How do you grip a patch of protein that offers so little to hold? This site on a Streptomyces antibiotic biosynthesis monooxygenase is mostly a helix and the loop that follows it. It is rich in alanine, with a few larger hydrophobic side chains and several acidic ones, so a binder has to fit closely against small groups while accommodating charge nearby.

The target sequence: MPVVVATVRTKPGRREDVLAAFRRHTPAVHAEPGCLLYAVHSGEDRVTVIENWADQASLDAHSAGPALEAIGAEIAEALAAPVDVAVLQPVPAGEPGKDRLPQT

The starting binder, a 117-residue nanobody: EVQLVESGGGLVQPGGSLTLSCAASGFTISPYGMAWYRQAPGKKRELVAYISIRGNTRYMKSVKGRFTISRDNAKNSVYLQMNSLRAEDTAVYYCAAIEIRTFYAYWGQGTLVTVSS

In silico complex, binder last:
């Protein structure tokens, strides 16, 4: 179950425009087959999405999917840098339930 | 040298039509989403139309039914057919090639469209 951390660095004054694009399209991402988590977070000059997908095939379909394409087209001119995308594996350790993403 | 070059802009009367062209050189457009943006004076650049790698299209609400985006990968070109033009369509129009997933964009220099009586 791949985990993705995608960080969008925004141009000065453009973070709210980027957040608005994610708000418009996040419901469609949540409806995609295999979407276990798609959670948008804001920080200083950035928007970070934490994602969990059922399998690599679901992630690949999302990556080429219409919702992500729409987000990309709406925000491309507001980015300070290309989106940094990290595909990650969980490292189980310690207390069960505290060492992985929530499933609720 | 990687370039996108727009052409076909100009002065047109309300209700008229224009076709914008965007020719790419130094790279191929086939693996990119392609888009037209516009920027009127004092306004931010806004998405007008998008065409995916597979040919699926999206349009801003105010141009839907009047504008048509198309791509010809063999000619390495993207087009915007603009019909029933209105004064509010006056802007500099920019072509862009957008990488999947990273959203990195190559931008053209723009072509001016003026809709005026």
């Amino acid at each position: 179950m791949p985990v993705v951390v995608a960080t969008v660095r925004t141009k000065p004054g453009r973070r709210e425009d980027v957040l608005a694009a994610f708000r418009r399209h996040t419901p469609a991402v949540h409806a995609e087959p295999g979407c276990l988590l798609y959670a948008v977070h804001s920080g200083e000059d950035r928007v970070t999405v934490i994602e969990n997908w059922a399998d690599q095939a679901s992630l690949d379909a999302h990556s080429a999917g219409p919702a992500l394409e729409a987000i990309g087209a709406e925000i491309a001119e507001a980015l300070a840098a290309p989106v940094d995308v990290a595909v990650l594996q969980p490292v189980p350790a310690g207390e069960p339930g505290k060492d992985r993403l929530p499933q609720t | 040298e990687v370039q996108l070059v727009e052409s076909g802009g100009g002065l047109v009367q309300p209700g008229g039509s224009l076709t914008l062209s965007c020719a790419a050189s130094g790279f191929t457009i086939s693996p990119y989403g392609m888009a037209w943006y516009r920027q009127a004076p004092g306004k931010k650049r806004e998405l007008v139309a998008y065409i995916s790698i597979r040919g699926n299209t999206r349009y801003m609400k105010s141009v839907k039914g009047r504008f048509t985006i198309s791509r010809d990968n063999a000619k390495n070109s993207v087009y915007l057919q603009m019909n029933s033009l209105r004064a509010e369509d006056t802007a500099v129009y920019y072509c862009a090639a957008i990488e999947i997933r990273t959203f990195y964009a190559y931008w053209g220099q723009g072509t001016l469209v003026t809709v005026s009586s």

Numbering runs sequentially along each chain and follows no antibody scheme. None of these binders has been made or tested, and every structure and outcome is computed. Each mutant is compared with the parent, meaning the best design so far.

In the starting model, the nanobody's framework and CDR2 loop lie against the target helix, while its CDR3 loop reaches from that helix to the stretch around target Val83.

Assuming the Y50H/F103R mutant were built, would it beat the parent at binding the target?

Prediction: Probably not; it would fall far short. In the parent, Tyr50 of CDR2 rests on target Glu69 and Ala73, and Phe103 of CDR3 sits among target Leu68, Gly72, Ile75, Leu79 and Val83. The mutant cannot be placed reliably. A charged arginine seems ill suited to that hydrophobic patch, but either change could be responsible.

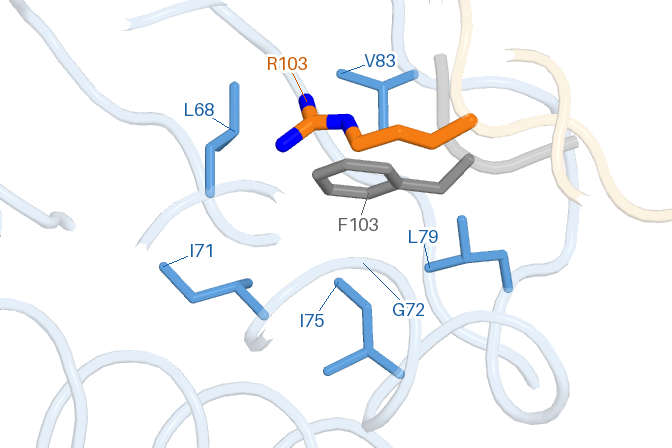
F103R is overlaid on the parent's pose near target Leu68, Ile75, Leu79 and Val83, with the old side chain gray, the new one orange and target residues blue. In every panel, a dashed line is a polar contact in that particular model; the text counts only contacts that most of the models share.

Does T102L make the binder stick better to the target?

Prediction: No, it makes binding much worse. The backbone of Thr102, in CDR3, hydrogen bonds to the backbone of target Val83. With leucine, no dependable binding arrangement emerges. The bond needs no particular side chain, but a larger one may keep the loop from lying where it can form.

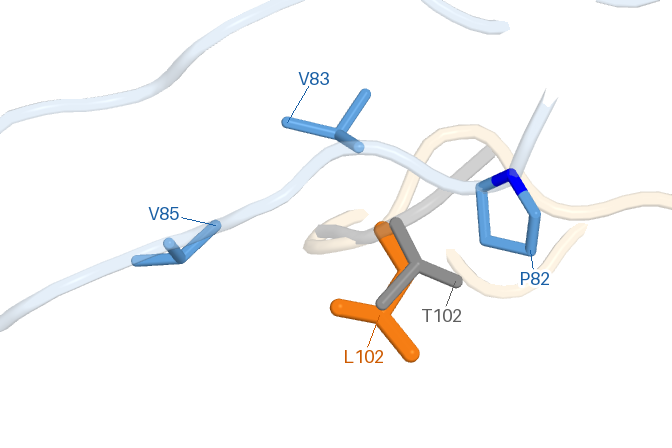
T102L is shown beside target Pro82, Val83 and Val85.

What would you expect if I98P/Y104M were applied to the binder?

Prediction: Expect much weaker binding. In the parent's CDR3, Ile98 touches target Ala73 and Ala76, and Tyr104 lies against target Pro82. The mutant's position on the target is uncertain. Proline restricts the backbone and could distort the loop, though this pair alone cannot assign the blame.

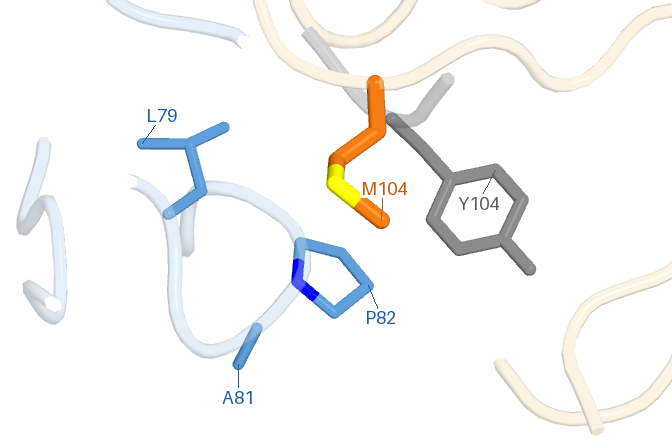
Y104M is shown with target Leu79, Ala81 and Pro82.

Would F103L make the binder better?

Prediction: Probably not; it looks far worse. Leucine keeps the contacts with target Leu68, Gly72 and Val83 but misses Ile75 and Leu79, and binder Ile98 loses target Ala76. Being hydrophobic is apparently not enough, and the patch may prefer a broad, flat ring.

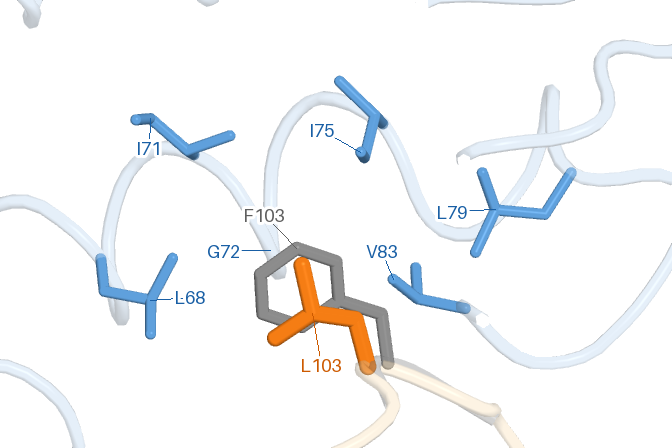
F103L is shown among target Leu68, Gly72, Ile75, Leu79 and Val83.

Is binding preserved, improved or reduced following Y104M alone?

Prediction: Preserved, and the parent stays. Methionine lies against target Pro82 as tyrosine does, so a flexible nonpolar chain seems an adequate substitute. This points to I98P as the likely source of trouble in the earlier pair.

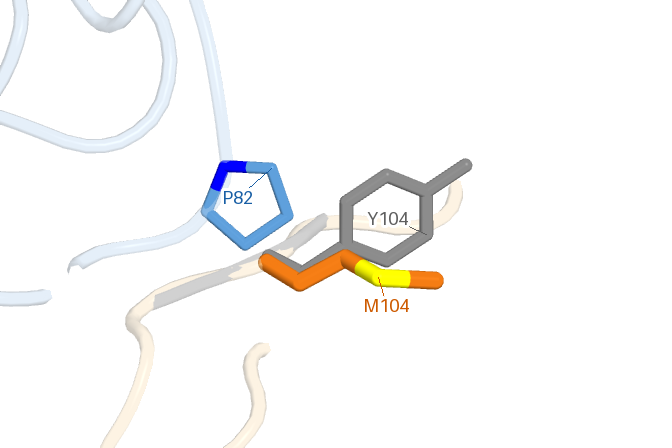
Y104M is shown next to target Pro82.

Suppose you need a binder at least as good as the parent. Does R54V/R101W clear that bar?

Prediction: No, it falls far short. Arg54 in CDR2 only grazes target Ala64, and valine makes no lasting contact. In CDR3, Arg101 brushes target Ser63, Val83 and Val85, whereas tryptophan settles against Ser63 and Val85. These contacts do not explain the loss, and neither change is tried alone.

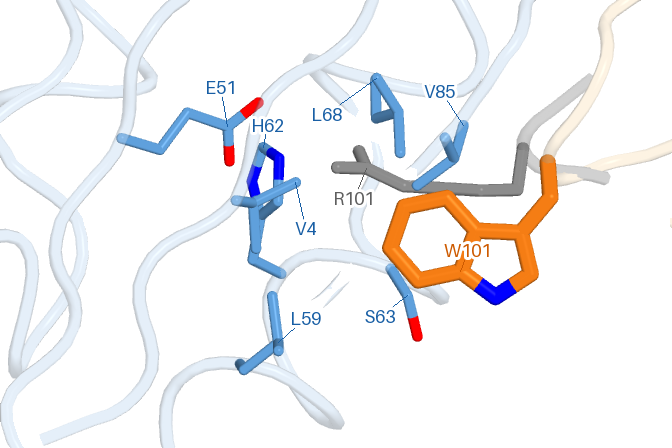
R101W is shown with target residues including His62, Ser63 and Val85.

If the R58L mutant were built, would it outdo the parent?

Prediction: Most likely, yes. Arg58 in CDR2 touches target Ala70 and forms a salt bridge with target Glu74. Leucine keeps only the alanine contact. Exposed salt bridges often gain little over leaving both charges in water, and a compact nonpolar side chain may suit the alanine better. R58L is carried forward.

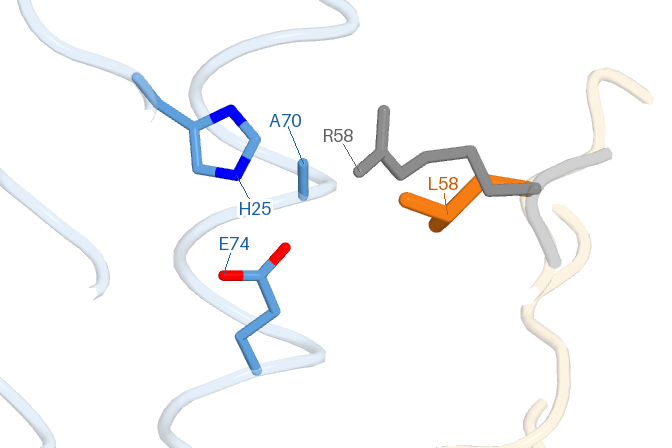
R58L is shown with target His25, Ala70 and Glu74.

Does E99N help the binder hold the target?

Prediction: Yes, it improves binding. Neither glutamate nor asparagine at this CDR3 position keeps in touch with the target, but binder Tyr104 gains a contact with target Leu79. The effect may be indirect, through loop shape or the removal of a negative charge near an acidic site. E99N joins the parent.

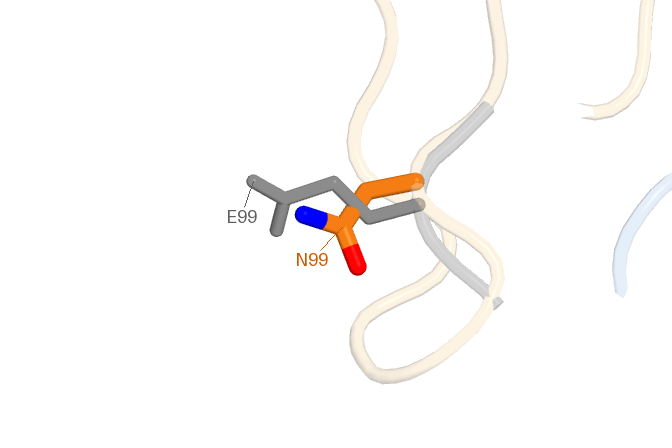
E99N is shown with no target residue close enough to draw.

What should we expect from T102K?

Prediction: Much weaker binding, most likely. In this parent, Thr102 touches target Pro82 as well as making its backbone bond to Val83. The lysine mutant has no trustworthy placement. As with leucine, a longer side chain may not fit.

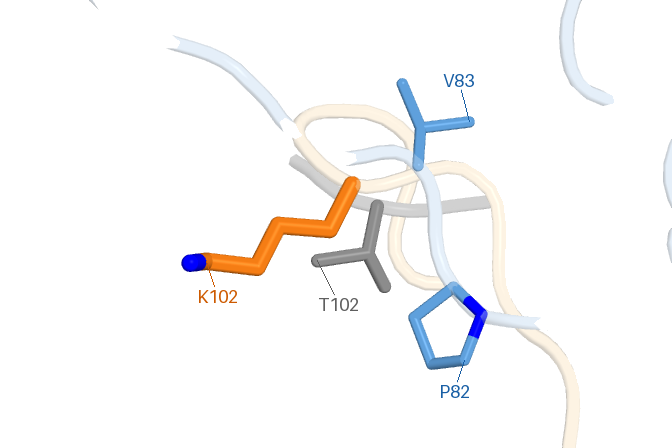
T102K is shown beside target Pro82 and Val83.

Would T102I make a better binder?

Prediction: Probably not; it looks much worse. Isoleucine branches like threonine and keeps both the contact with target Pro82 and the bond to Val83. However, binder Tyr104 loses target Leu79 and Ala81, even as binder Phe103 gains target Ile75. Extra bulk or the missing hydroxyl may shift the loop.

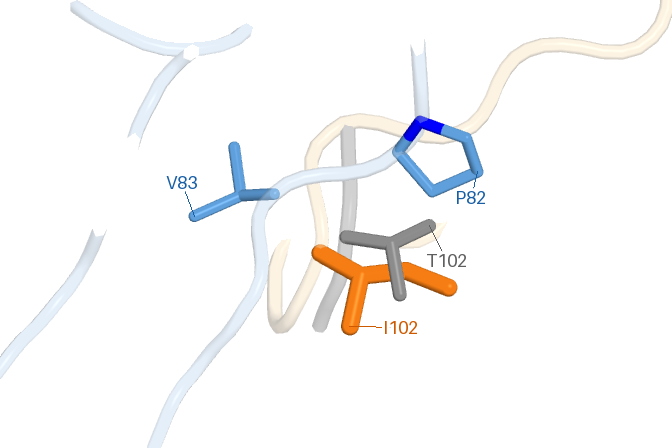
T102I is shown beside target Pro82 and Val83.

Does R54G/Y104W leave binding preserved, improved or reduced?

Prediction: Improved. Tyr104 covers target Leu79, Ala81 and Pro82, and the larger tryptophan adds Ala80. Glycine at binder position 54 gives up a faint touch on target Ala64. Wider coverage of the target loop is a plausible cause, but the two effects cannot be separated. Both changes are carried forward.

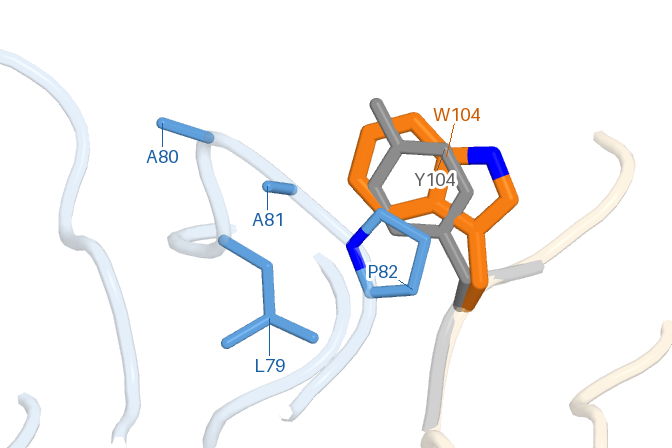
Y104W is shown against target Leu79, Ala80, Ala81 and Pro82.

Is the S52T/L58P mutant at least as good as the parent?

Prediction: No, it falls short. Within CDR2, Thr52 presses on target Glu69, which serine scarcely reaches, but Pro58 loses leucine's contact with target Ala70. That loss, or proline's backbone constraint, may outweigh any gain, although S52T could also contribute.

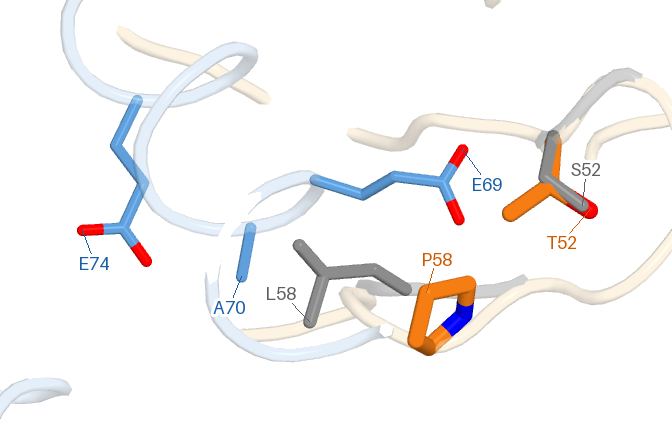
S52T/L58P is shown with target Glu69, Ala70 and Glu74.

Assuming F103I were built, would it beat the parent?

Prediction: Probably not; it would trail by a wide margin. Here Phe103 contacts target Leu68, Gly72 and Val83. Isoleucine drops Leu68 and picks up Ile75, Ala76 and Leu79, while binder Ile98 loses target Ala73. Touching more residues need not mean fitting better, and the ring's shape again seems to matter.

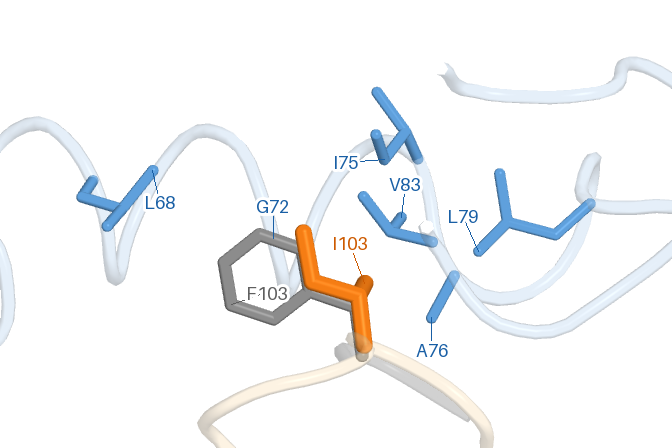
F103I is shown among target Leu68, Gly72, Ile75, Ala76, Leu79 and Val83.

Does F103A/W104N make the binder stick better?

Prediction: No, binding becomes far worse. Ala103 touches target Gly72 and Ile75 but loses Leu68 and Val83, and Asn104 retains only target Pro82. Elsewhere, binder Ile98 loses target Ala76 and binder Thr102 loses target Pro82, though binder Ile100 gains target Glu69. Removing both rings probably strips away much of the buried nonpolar surface.

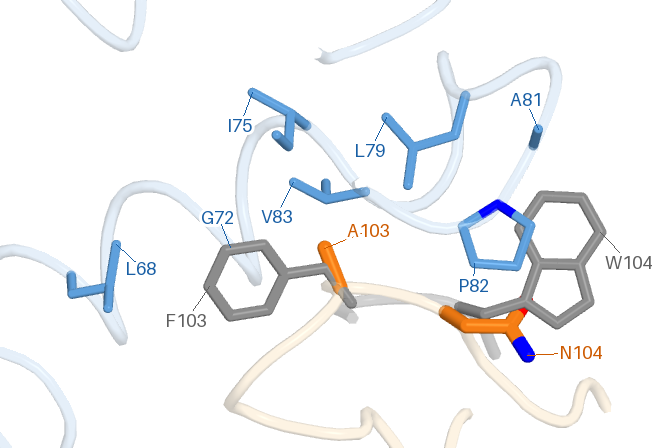
F103A/W104N is shown with target residues including Leu68, Gly72, Ile75 and Pro82.

What would you expect if Y50I were tested against the target?

Prediction: Expect far weaker binding. Isoleucine still meets target Glu69 and Ala73 but cannot make the hydrogen bond that Tyr50 offers Glu69 in this parent. Binder Tyr37 loses target Glu77, and target Ala76 trades binder Ile98 for Trp107. Tyrosine's hydroxyl and ring may both help seat the helix.

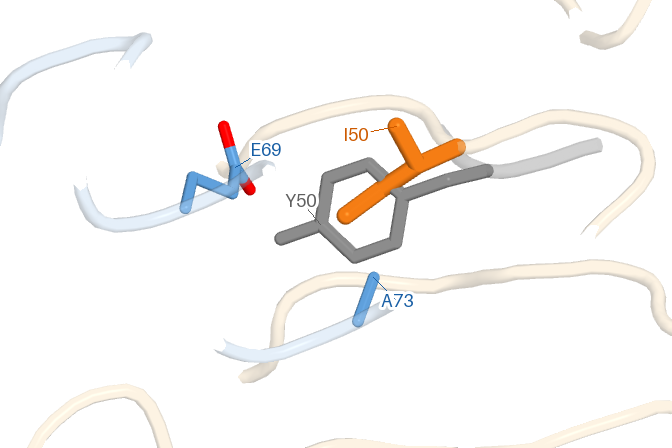
Y50I is shown with target Glu69 and Ala73.

Would W104I improve the binder?

Prediction: Probably not; it looks far worse. Tryptophan spans target Leu79 through Pro82, whereas isoleucine reaches only Pro82. Binder Phe103 gains target Ile75, but binder Tyr37 loses target Glu77. A short, branched side chain seems unable to cover the loop as the broad ring does.

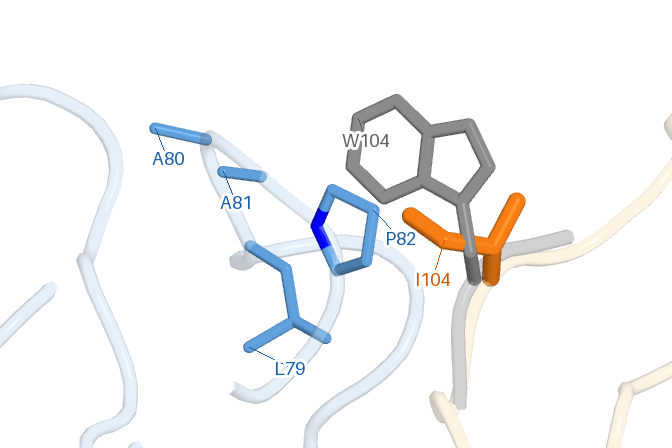
W104I is shown against target Leu79, Ala80, Ala81 and Pro82.

Is binding preserved, improved or reduced following L58R/W104I?

Prediction: Greatly reduced. The parent has Leu58 on target Ala70 and Trp104 across the target loop, while the mutant is too uncertainly placed for its contacts to be read. The result fits the earlier comparisons, in which Arg58 and Ile104 each fare worse than these parent residues.

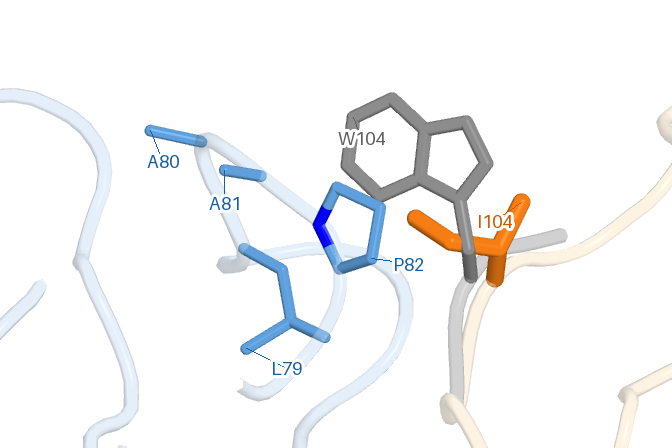
W104I, one change of the pair, is shown near target Leu79 through Pro82.

With the current parent as the bar, does T102I clear it?

Prediction: No, it falls far short. Isoleucine again keeps threonine's contact with target Pro82 and the backbone bond to Val83, but this time binder Ile98 loses target Ala76. The contacts explain little of so large a drop, yet seeing it in two parents suggests that threonine's size or hydroxyl matters.

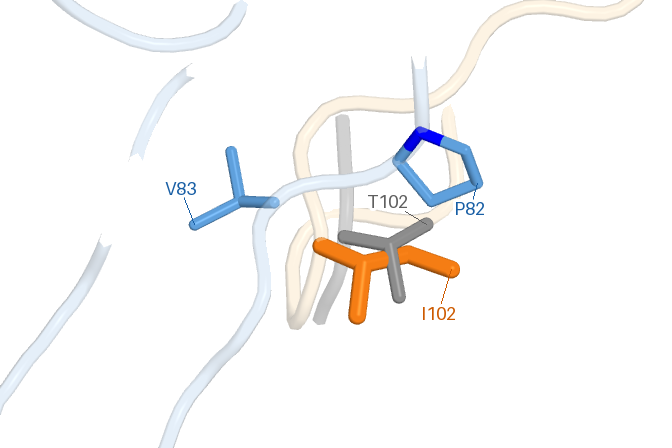
T102I is shown with target Pro82 and Val83.

The best design overall carries R54G/R58L/E99N/Y104W. It is predicted to bind far better than the starting design, and its interface is modelled with confidence.

Its sequence: EVQLVESGGGLVQPGGSLTLSCAASGFTISPYGMAWYRQAPGKKRELVAYISIGGNTLYMKSVKGRFTISRDNAKNSVYLQMNSLRAEDTAVYYCAAINIRTFWAYWGQGTLVTVSS

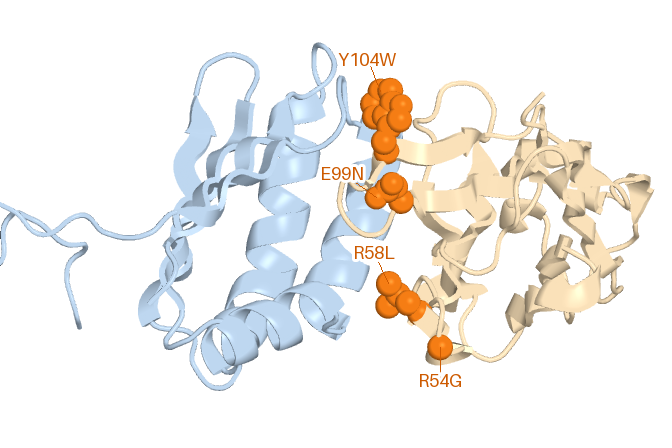
The whole complex is shown with the target pale blue, the binder pale orange and R54G/R58L/E99N/Y104W as orange spheres.

So what does this target want from a binder? In CDR3, the predictions favor a small residue followed by two aromatic rings. Thr102 sits where the backbone bonds to target Val83, Phe103 fits against target Leu68, Gly72 and Val83, and Trp104 spreads from target Leu79 to Pro82. Nearby, neutral Asn99 is preferred to glutamate.

Along the helix, they favor binder Tyr50, with its hydrogen bond to target Glu69, and nonpolar Leu58 against target Ala70. Binder Ile98 and the framework residues Tyr37, Arg45, Leu47 and Trp107 complete that face, and Lys44 forms a salt bridge with target Asp17, though these framework positions are never varied. The value of binder Gly54 on its own is unknown.

The predictions argue against larger side chains at binder position 102, aliphatic replacements for Tyr50 or Phe103, and shrinking Trp104 to isoleucine. Proline at 58 or 98 also looks risky, although it appears only in paired changes. On this alanine-rich surface, the models mostly reward side chains whose shape fits, and hydrophobicity alone does not supply that.